# Mutating a minibinder against a DUF2750 protein

The target is a DUF2750 domain-containing protein from the Bacteroidota/Chlorobiota group: MEKDIIDWLNNIEQQDGTPPDTVVAFNLGLMESDQGYMMYFVGAFEYSEDDDDWACIEPPSKPYRYFRLPDKVQNESWEAILDLCINTLSVLENDGSLNTTLIKNAKAITTGFDEGELIKIR

The starting design is a 70-residue minibinder: MSWKERVKERFREELEKLFEEGKIKDIKLMEEAIAFANALLDELGEEFSEEQIEAQRQIRKLLKKARKAR

The predicted pose of the binder on its target:
Amino acid sequence: MEKDIIDWLNNIEQQDGTPPDTVVAFNLGLMESDQGYMMYFVGAFEYSEDDDDWACIEPPSKPYRYFRLPDKVQNESWEAILDLCINTLSVLENDGSLNTTLIKNAKAITTGFDEGELIKIR
Amino acid sequence: MSWKERVKERFREELEKLFEEGKIKDIKLMEEAIAFANALLDELGEEFSEEQIEAQRQIRKLLKKARKAR
Repeated sequence: MEKDIIDWLNNIEQQDGTPPDTVVAFNLGLMESDQGYMMYFVGAFEYSEDDDDWACIEPPSKPYRYFRLPDKVQNESWEAILDLCINTLSVLENDGSLNTTLIKNAKAITTGFDEGELIKIR
Repeated sequence: MSWKERVKERFREELEKLFEEGKIKDIKLMEEAIAFANALLDELGEEFSEEQIEAQRQIRKLLKKARKAR
């Protein structure tokens, strides 16, 4: 899953180009649909430690900004999915892999389900 | 159970947990947020859509409002 996330983020940059310096934070959000558990990509022009307002931004309309989690994990509980995503993204942050992607300069990176709290990775 | 029912259940459980932990203090606002989220999700079809994406964004806003209420 680590490699798949890196490939996904690099494809977003290939499609969208490098984010402008005014985009300071990214939410790698989690959601469920009829297609299963998915991660989605949104950038924000502001960030706050005190609330989640910055993450309540325009939803992504482009299909390539969504990453469907691998079939092998799709039968897990949502709690297990959240833990898996937190751990996966934390490994990628700690080993420097996220710094090879379009989110390298972010002041903040979060994950979490829309109906739950945001979890800070960076 | 459908994905819509799972989303409704996750949101209710998250708000109830935060209320029990003292992070949400206004029980009436919490109950209104749950009811509004259920109504939003009930209006959706089963297929993934831009309408679902907007509903999920509104649910995040409801969670935030409930946490900030006195």

The target's site is largely made of acidic loops, including Asp114 to Glu117, alongside a hydrophobic patch formed by Met31, Met38 and Tyr66. The binder faces it with helices 1 and 3 and a loop.

All structures and binding effects here are computed, not measured. Each design mutates the current lead, initially the starting binder.

## Glutamine in place of Trp3, arginine in place of Ile59

Trp3, in helix 1, rests on target residues Glu32 to Asp34, and Ile59, in helix 3, meets target Glu115. The modelled interaction gets weaker. No reliable pose emerges, so the cost could lie in lost packing at either position.

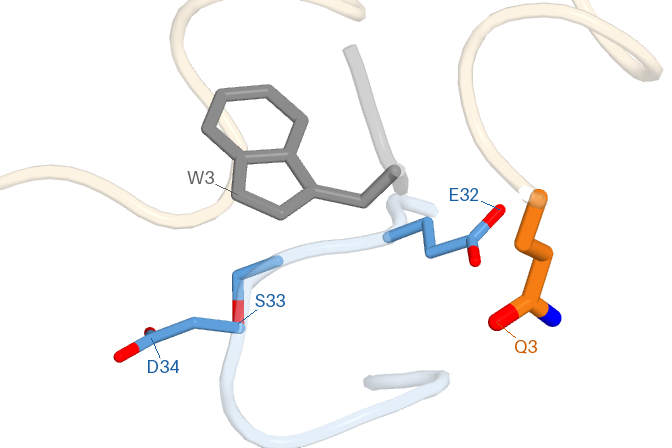
Glutamine (orange) in place of Trp3 (gray), overlaid on the earlier pose beside target Glu32, Ser33 and Asp34 (blue). The close-ups each come from a single predicted structure, whose polar contacts are dashed; the text goes by what most predictions agree on, which may be fewer bonds.

## Tyrosine in place of Lys64

Lys64, in helix 3, forms a salt bridge with target Asp53. With tyrosine, the modelled interaction gets much stronger, and this design becomes the current lead. The ring lies against target Asp52, while binder Lys23 gains a salt bridge to target Glu117 and binder Gln56 a hydrogen bond to target Glu115. The whole binder may be seated better.

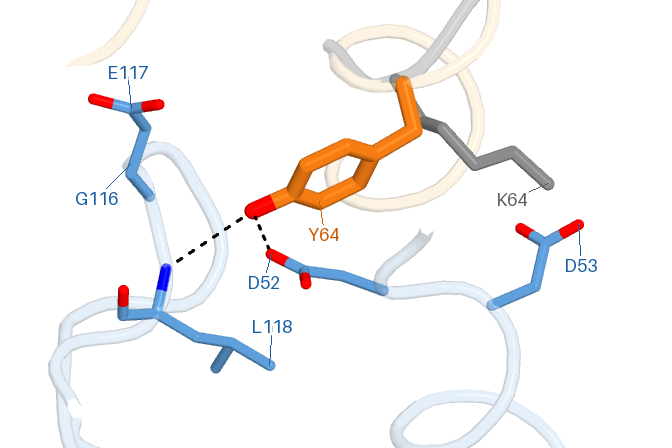
Tyrosine in place of Lys64, near target Asp52 and Asp53.

## Tyrosine in place of Leu63

Leu63, also in helix 3, sits against target Gly116. This mutation makes the modelled interaction much weaker. Tyrosine spreads across target Glu115 to Glu117, and binder Leu18 loses touch with that Glu117, but the contacts do not clearly explain so large a drop.

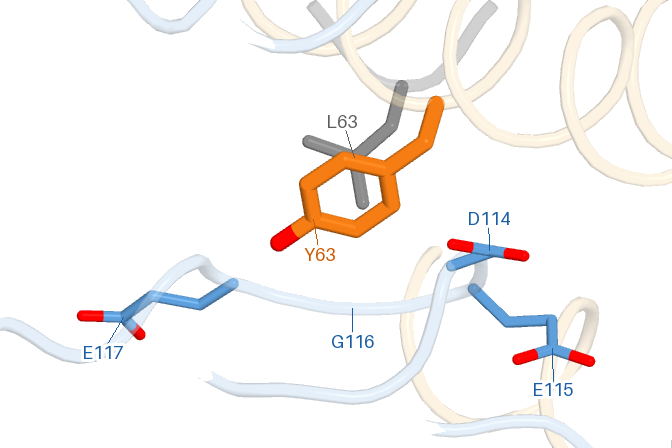
Tyrosine in place of Leu63, beside target residues Asp114 to Glu117.

## Leucine in place of Phe48, proline in place of Arg57

The binder's loop residue Phe48 covers target Met31, Ser33, Met38 and Tyr66. Arg57, in helix 3, touches target Pro59 and hydrogen-bonds to the backbone of target Cys56. The modelled interaction weakens sharply, with no dependable pose. Leucine offers less surface and proline tends to disrupt helices, so either could contribute.

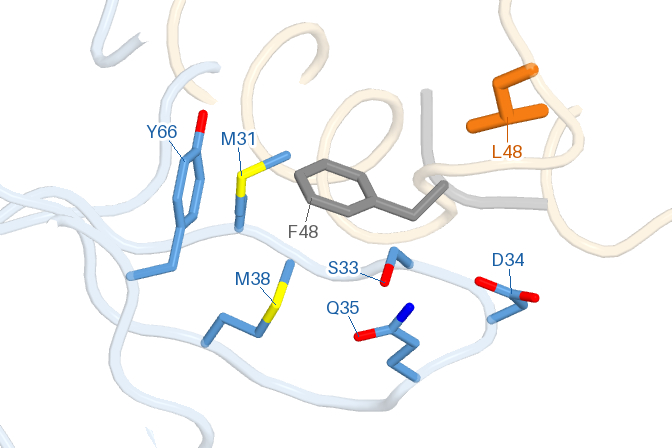
Leucine in place of Phe48, overlaid on the earlier pose near target Met31, Met38 and Tyr66.

## Asparagine in place of Glu14, lysine in place of Arg67

Glu14, in helix 1, touches target Gly116 and lies near the like charge of target Glu117, with which Arg67 in helix 3 forms a salt bridge. The modelled interaction gets stronger, and both mutations join the current lead. Asn14 hydrogen-bonds to the backbone of target Glu115, and Lys67 keeps the bridge. Relief of repulsion is a plausible reason, though neither mutation is tested alone.

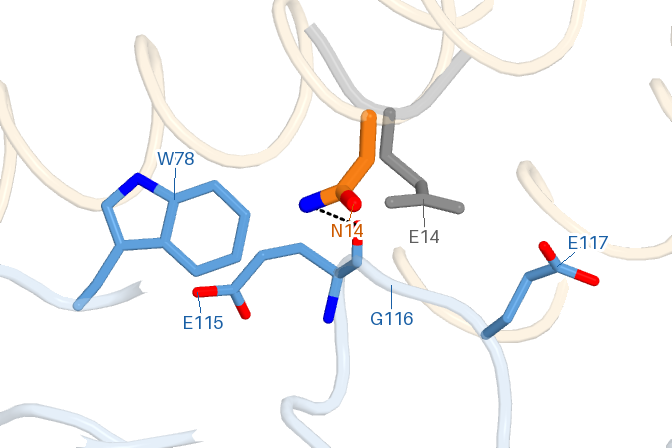
Asparagine in place of Glu14, near target Glu115, Gly116 and Glu117.

## Phenylalanine in place of Arg6

Arg6, in helix 1, lies along target Glu32 and forms a salt bridge with it. The result is a much weaker modelled interaction and an uncertain pose. The likely problem is that a neutral ring cannot replace the charge pairing.

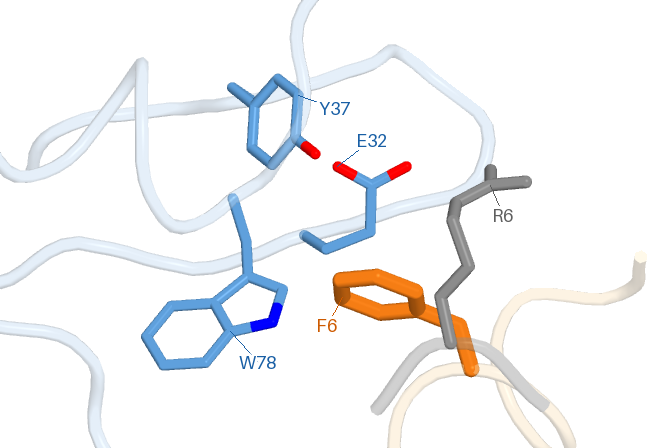
Phenylalanine in place of Arg6, with target Glu32, Tyr37 and Trp78.

## Phenylalanine in place of Gln56, tyrosine in place of Leu63

Gln56, in helix 3, hydrogen-bonds to target Asp114 and Glu115, while Leu63 contacts target Gly116. Together the mutations greatly weaken the modelled interaction, and the binder cannot be placed reliably. Phenylalanine cannot make glutamine's hydrogen bonds, which may matter, but its effect is not separated from the tyrosine's.

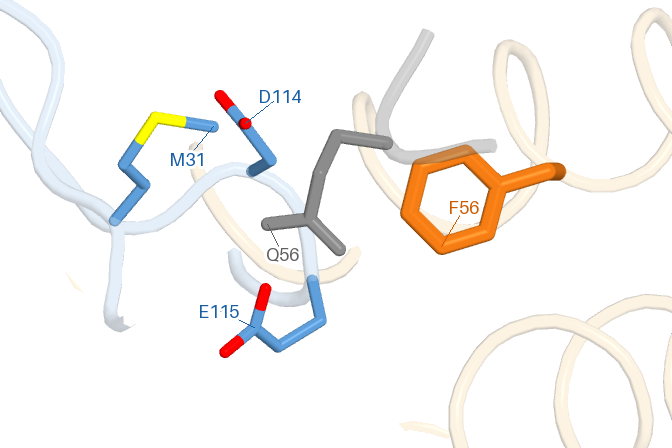
Phenylalanine in place of Gln56, overlaid on the earlier pose near target Met31, Asp114 and Glu115.

## Histidine in place of Phe48, tryptophan in place of Arg57

Phe48 occupies the target's hydrophobic patch, and Arg57 now rests along target Cys56 to Glu58. The modelled interaction gets much weaker. Trp57 still reaches that loop, but His48 loses both target methionines and Tyr66, keeping only target Ser33 and a backbone hydrogen bond to Asp34. Uncovering the patch is a likely cost, though tryptophan may add its own.

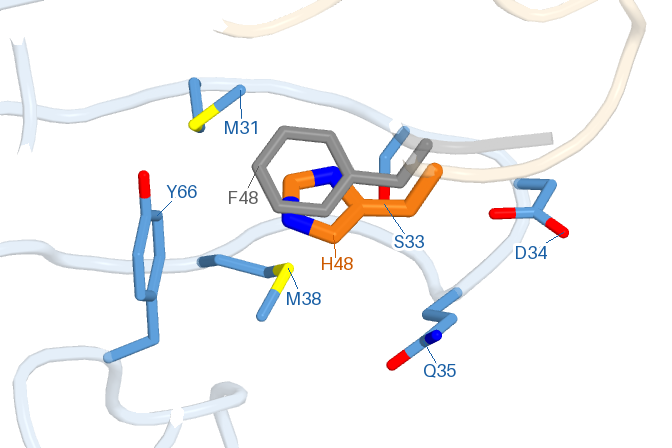
Histidine in place of Phe48, with target Met31, Ser33, Met38 and Tyr66.

## Glutamate in place of Arg6, asparagine in place of Arg10

Both helix 1 arginines form salt bridges with target Glu32. Arg10 also pairs with target Glu115 and touches target Trp78 and Phe113. The modelled interaction comes out far weaker, without a trustworthy pose. Removing both positive charges and adding a negative one probably turns local attraction into repulsion.

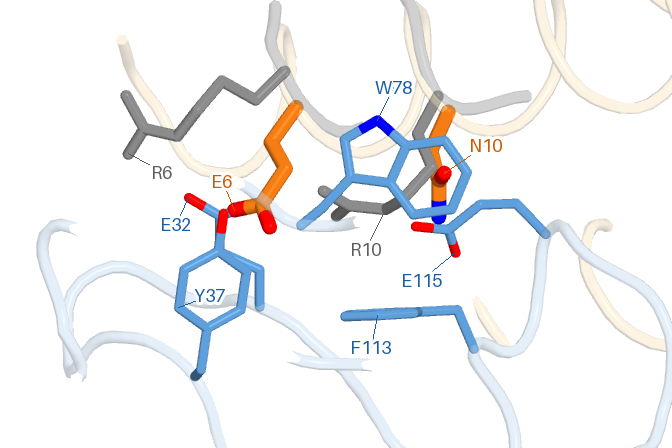
Glutamate in place of Arg6 and asparagine in place of Arg10, overlaid on the earlier pose near target Glu32, Trp78 and Glu115.

## Glycine in place of Leu18

Leu18, in helix 1, leans on target Glu117. Removing its side chain weakens the modelled interaction. Gly18 makes no consistent target contact, and binder Arg60 loses its salt bridge to target Asp114. Lost packing and a more flexible helix could both contribute.

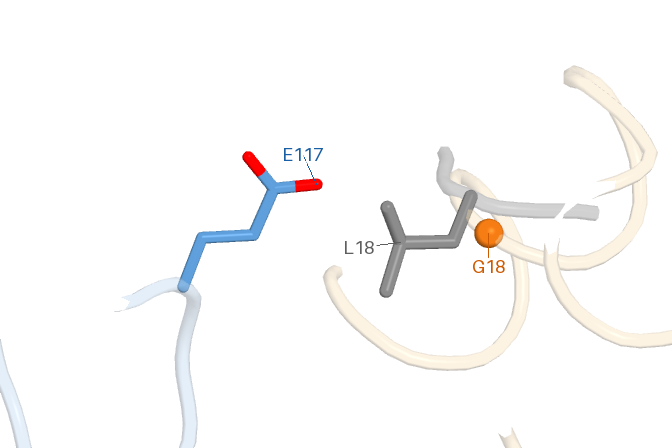
Glycine in place of Leu18, with target Glu117.

## Leucine in place of Phe48

Here Phe48, the ring on the target's hydrophobic patch, changes alone. The modelled interaction gets much weaker. Leucine keeps target Ser33, Met38 and the backbone bond to Asp34, but misses Met31 and Tyr66. Hydrophobicity alone seems insufficient without the ring's breadth, and this mutation could account for the earlier drop even without proline.

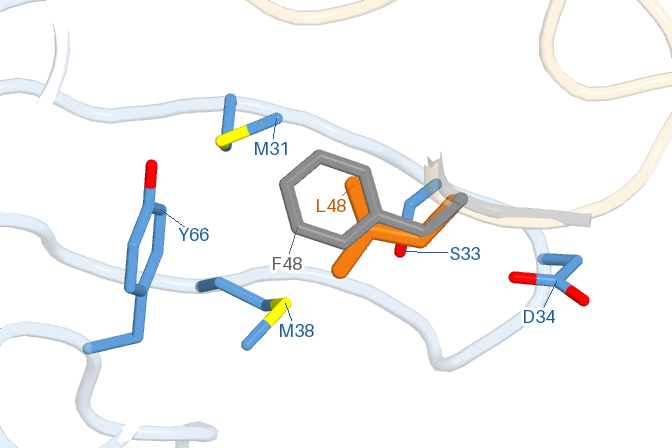
Leucine in place of Phe48, with target Met31, Met38 and Tyr66.

## Alanine in place of Arg6

This design trims Arg6, the partner of target Glu32, to a methyl group. A much weaker modelled interaction follows, with no settled pose. Since small and bulky neutral replacements both fare badly, the missing salt bridge is the likeliest cause.

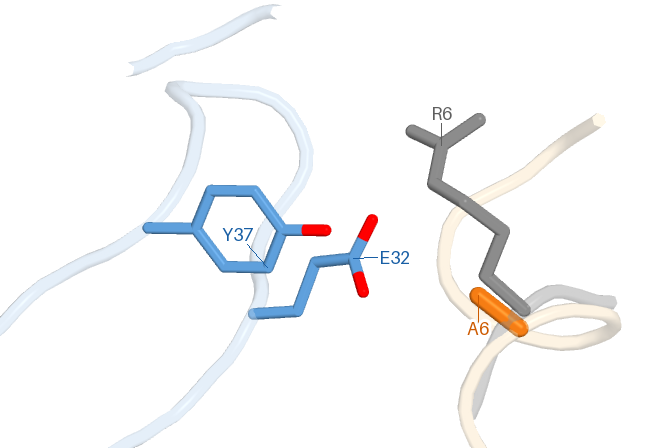
Alanine in place of Arg6, with target Glu32 and Tyr37.

## Arginine in place of Leu63

Leu63 touches target Gly116, between acidic neighbours. With arginine, the modelled interaction gets weaker. Arg63 keeps that contact and adds a salt bridge to target Asp52, but binder Asn14 loses its hydrogen bond and binder Leu18 its contact with target Glu117. Those losses may outweigh the new charge pair.

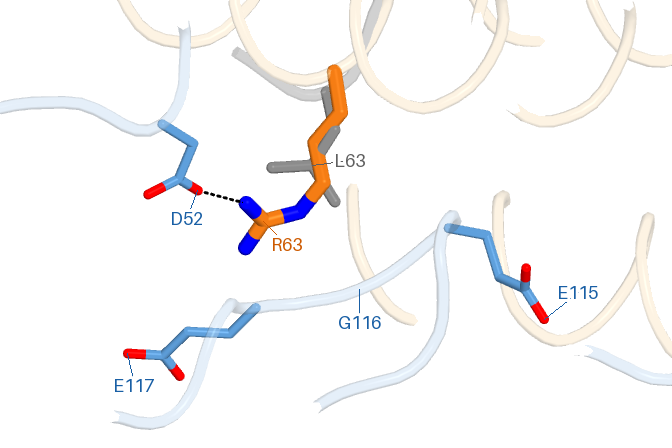
Arginine in place of Leu63, near target Asp52, Gly116 and Glu117.

## Glutamine in place of Lys23, histidine in place of Lys68

Lys23, in a loop, pairs with target Glu117, while Lys68, in helix 3, only grazes target Asp50. This pair of mutations leaves the modelled interaction weaker. His68 rests on target Asp51, but Gln23 hardly reaches its former partner, and binder Gln56 and Tyr64 lose hydrogen bonds. Giving up positive charge near an acidic surface may be the cost.

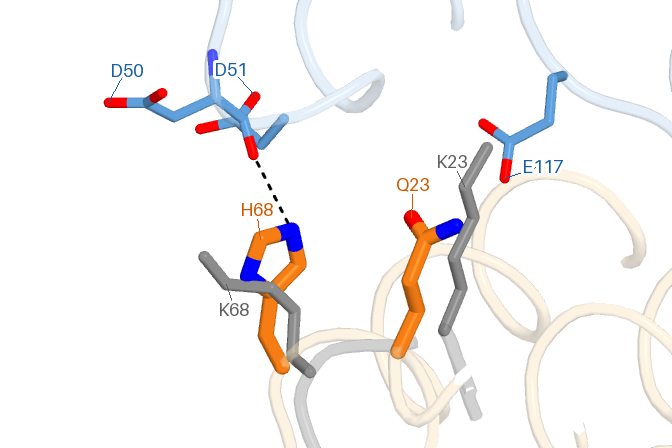
Glutamine in place of Lys23 and histidine in place of Lys68, with target Asp50, Asp51 and Glu117.

## Threonine in place of Val7, tyrosine in place of Leu63

Val7, in helix 1, just brushes target Glu32 and Glu115, and Leu63 sits on target Gly116. The modelled interaction gets stronger, making this the current lead. Thr7 settles against target Glu115. Tyr63 covers target Glu115 to Glu117 and hydrogen-bonds to the latter, which loses its contacts with binder Leu18 and Lys23.

When tried alone, this tyrosine lacks that hydrogen bond, in a binder without Thr7, Asn14 or Lys67. Its value apparently depends on its surroundings, and neither new mutation can take sole credit.

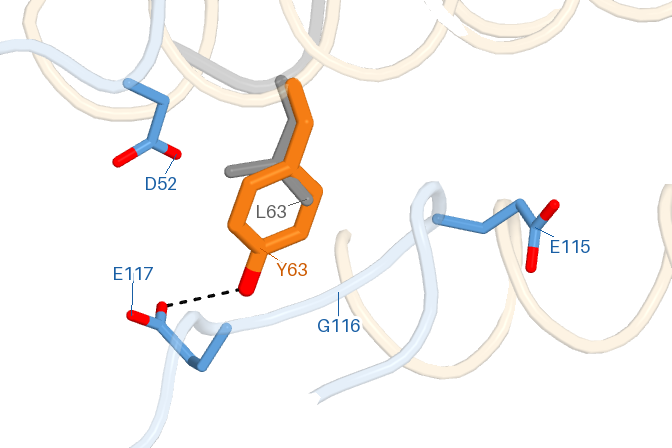
Tyrosine in place of Leu63, near target Asp52, Glu115, Gly116 and Glu117.

## Tyrosine in place of Leu18

Leu18 now makes only glancing contact with target Glu117. Tyrosine weakens the modelled interaction greatly. With no reliable pose, contacts cannot explain this, though the larger ring might crowd its neighbours.

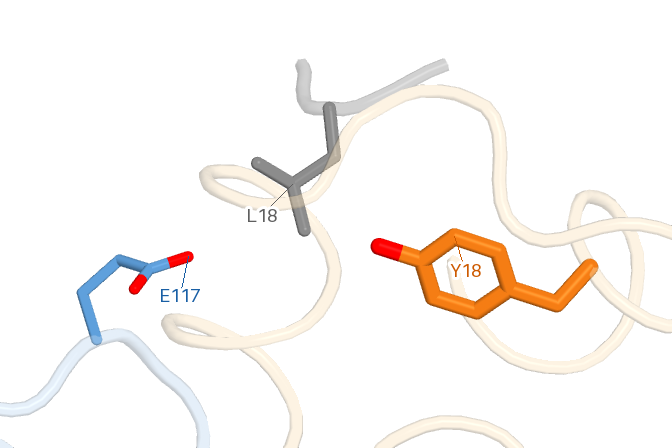
Tyrosine in place of Leu18, overlaid on the earlier pose beside target Glu117.

## What this target wants from a binder

The best design overall carries the mutations to Thr7, Asn14, Tyr63, Tyr64 and Lys67. Its modelled interaction is much stronger than the starting design's, and its interface is confidently predicted.

Its sequence is: MSWKERTKERFRENLEKLFEEGKIKDIKLMEEAIAFANALLDELGEEFSEEQIEAQRQIRKLYYKAKKAR

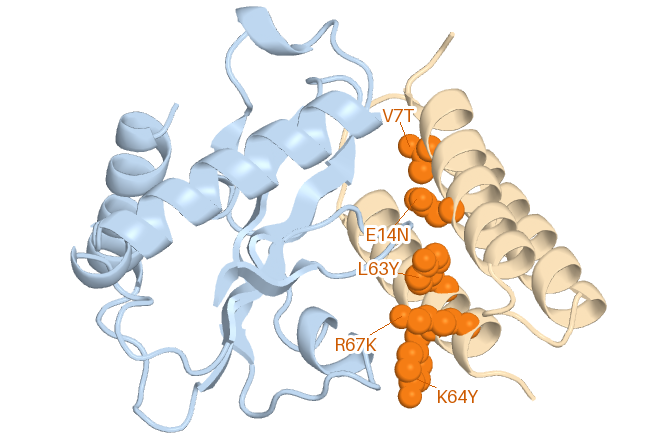
The final complex, with the target pale blue, the binder pale orange and the mutated side chains as orange spheres.

The predictions favor a broad, nonpolar ring at binder position 48, where phenylalanine spans target Met31, Met38 and Tyr66. They also favor well-placed positive charge: Arg6 against target Glu32 and, on less direct evidence, Arg10 between target Glu32 and Glu115.

Around the target's Asp114 to Glu117 loop, the preferred binder combines neutral hydrogen-bond donors (Asn14, Gln56 and Tyr63) with Thr7 and Lys67, although Tyr63 appears in an improved design only alongside Thr7. Tyrosine at binder position 64, against target Asp51 and Asp52, gives the clearest predicted gain from a single mutation.

The predictions argue against neutralizing binder position 6, shrinking the side chain at 48, or putting glycine or tyrosine at 18. Even on this acidic site, a new salt bridge is no guarantee of a stronger modelled interaction, as arginine at binder position 63 shows.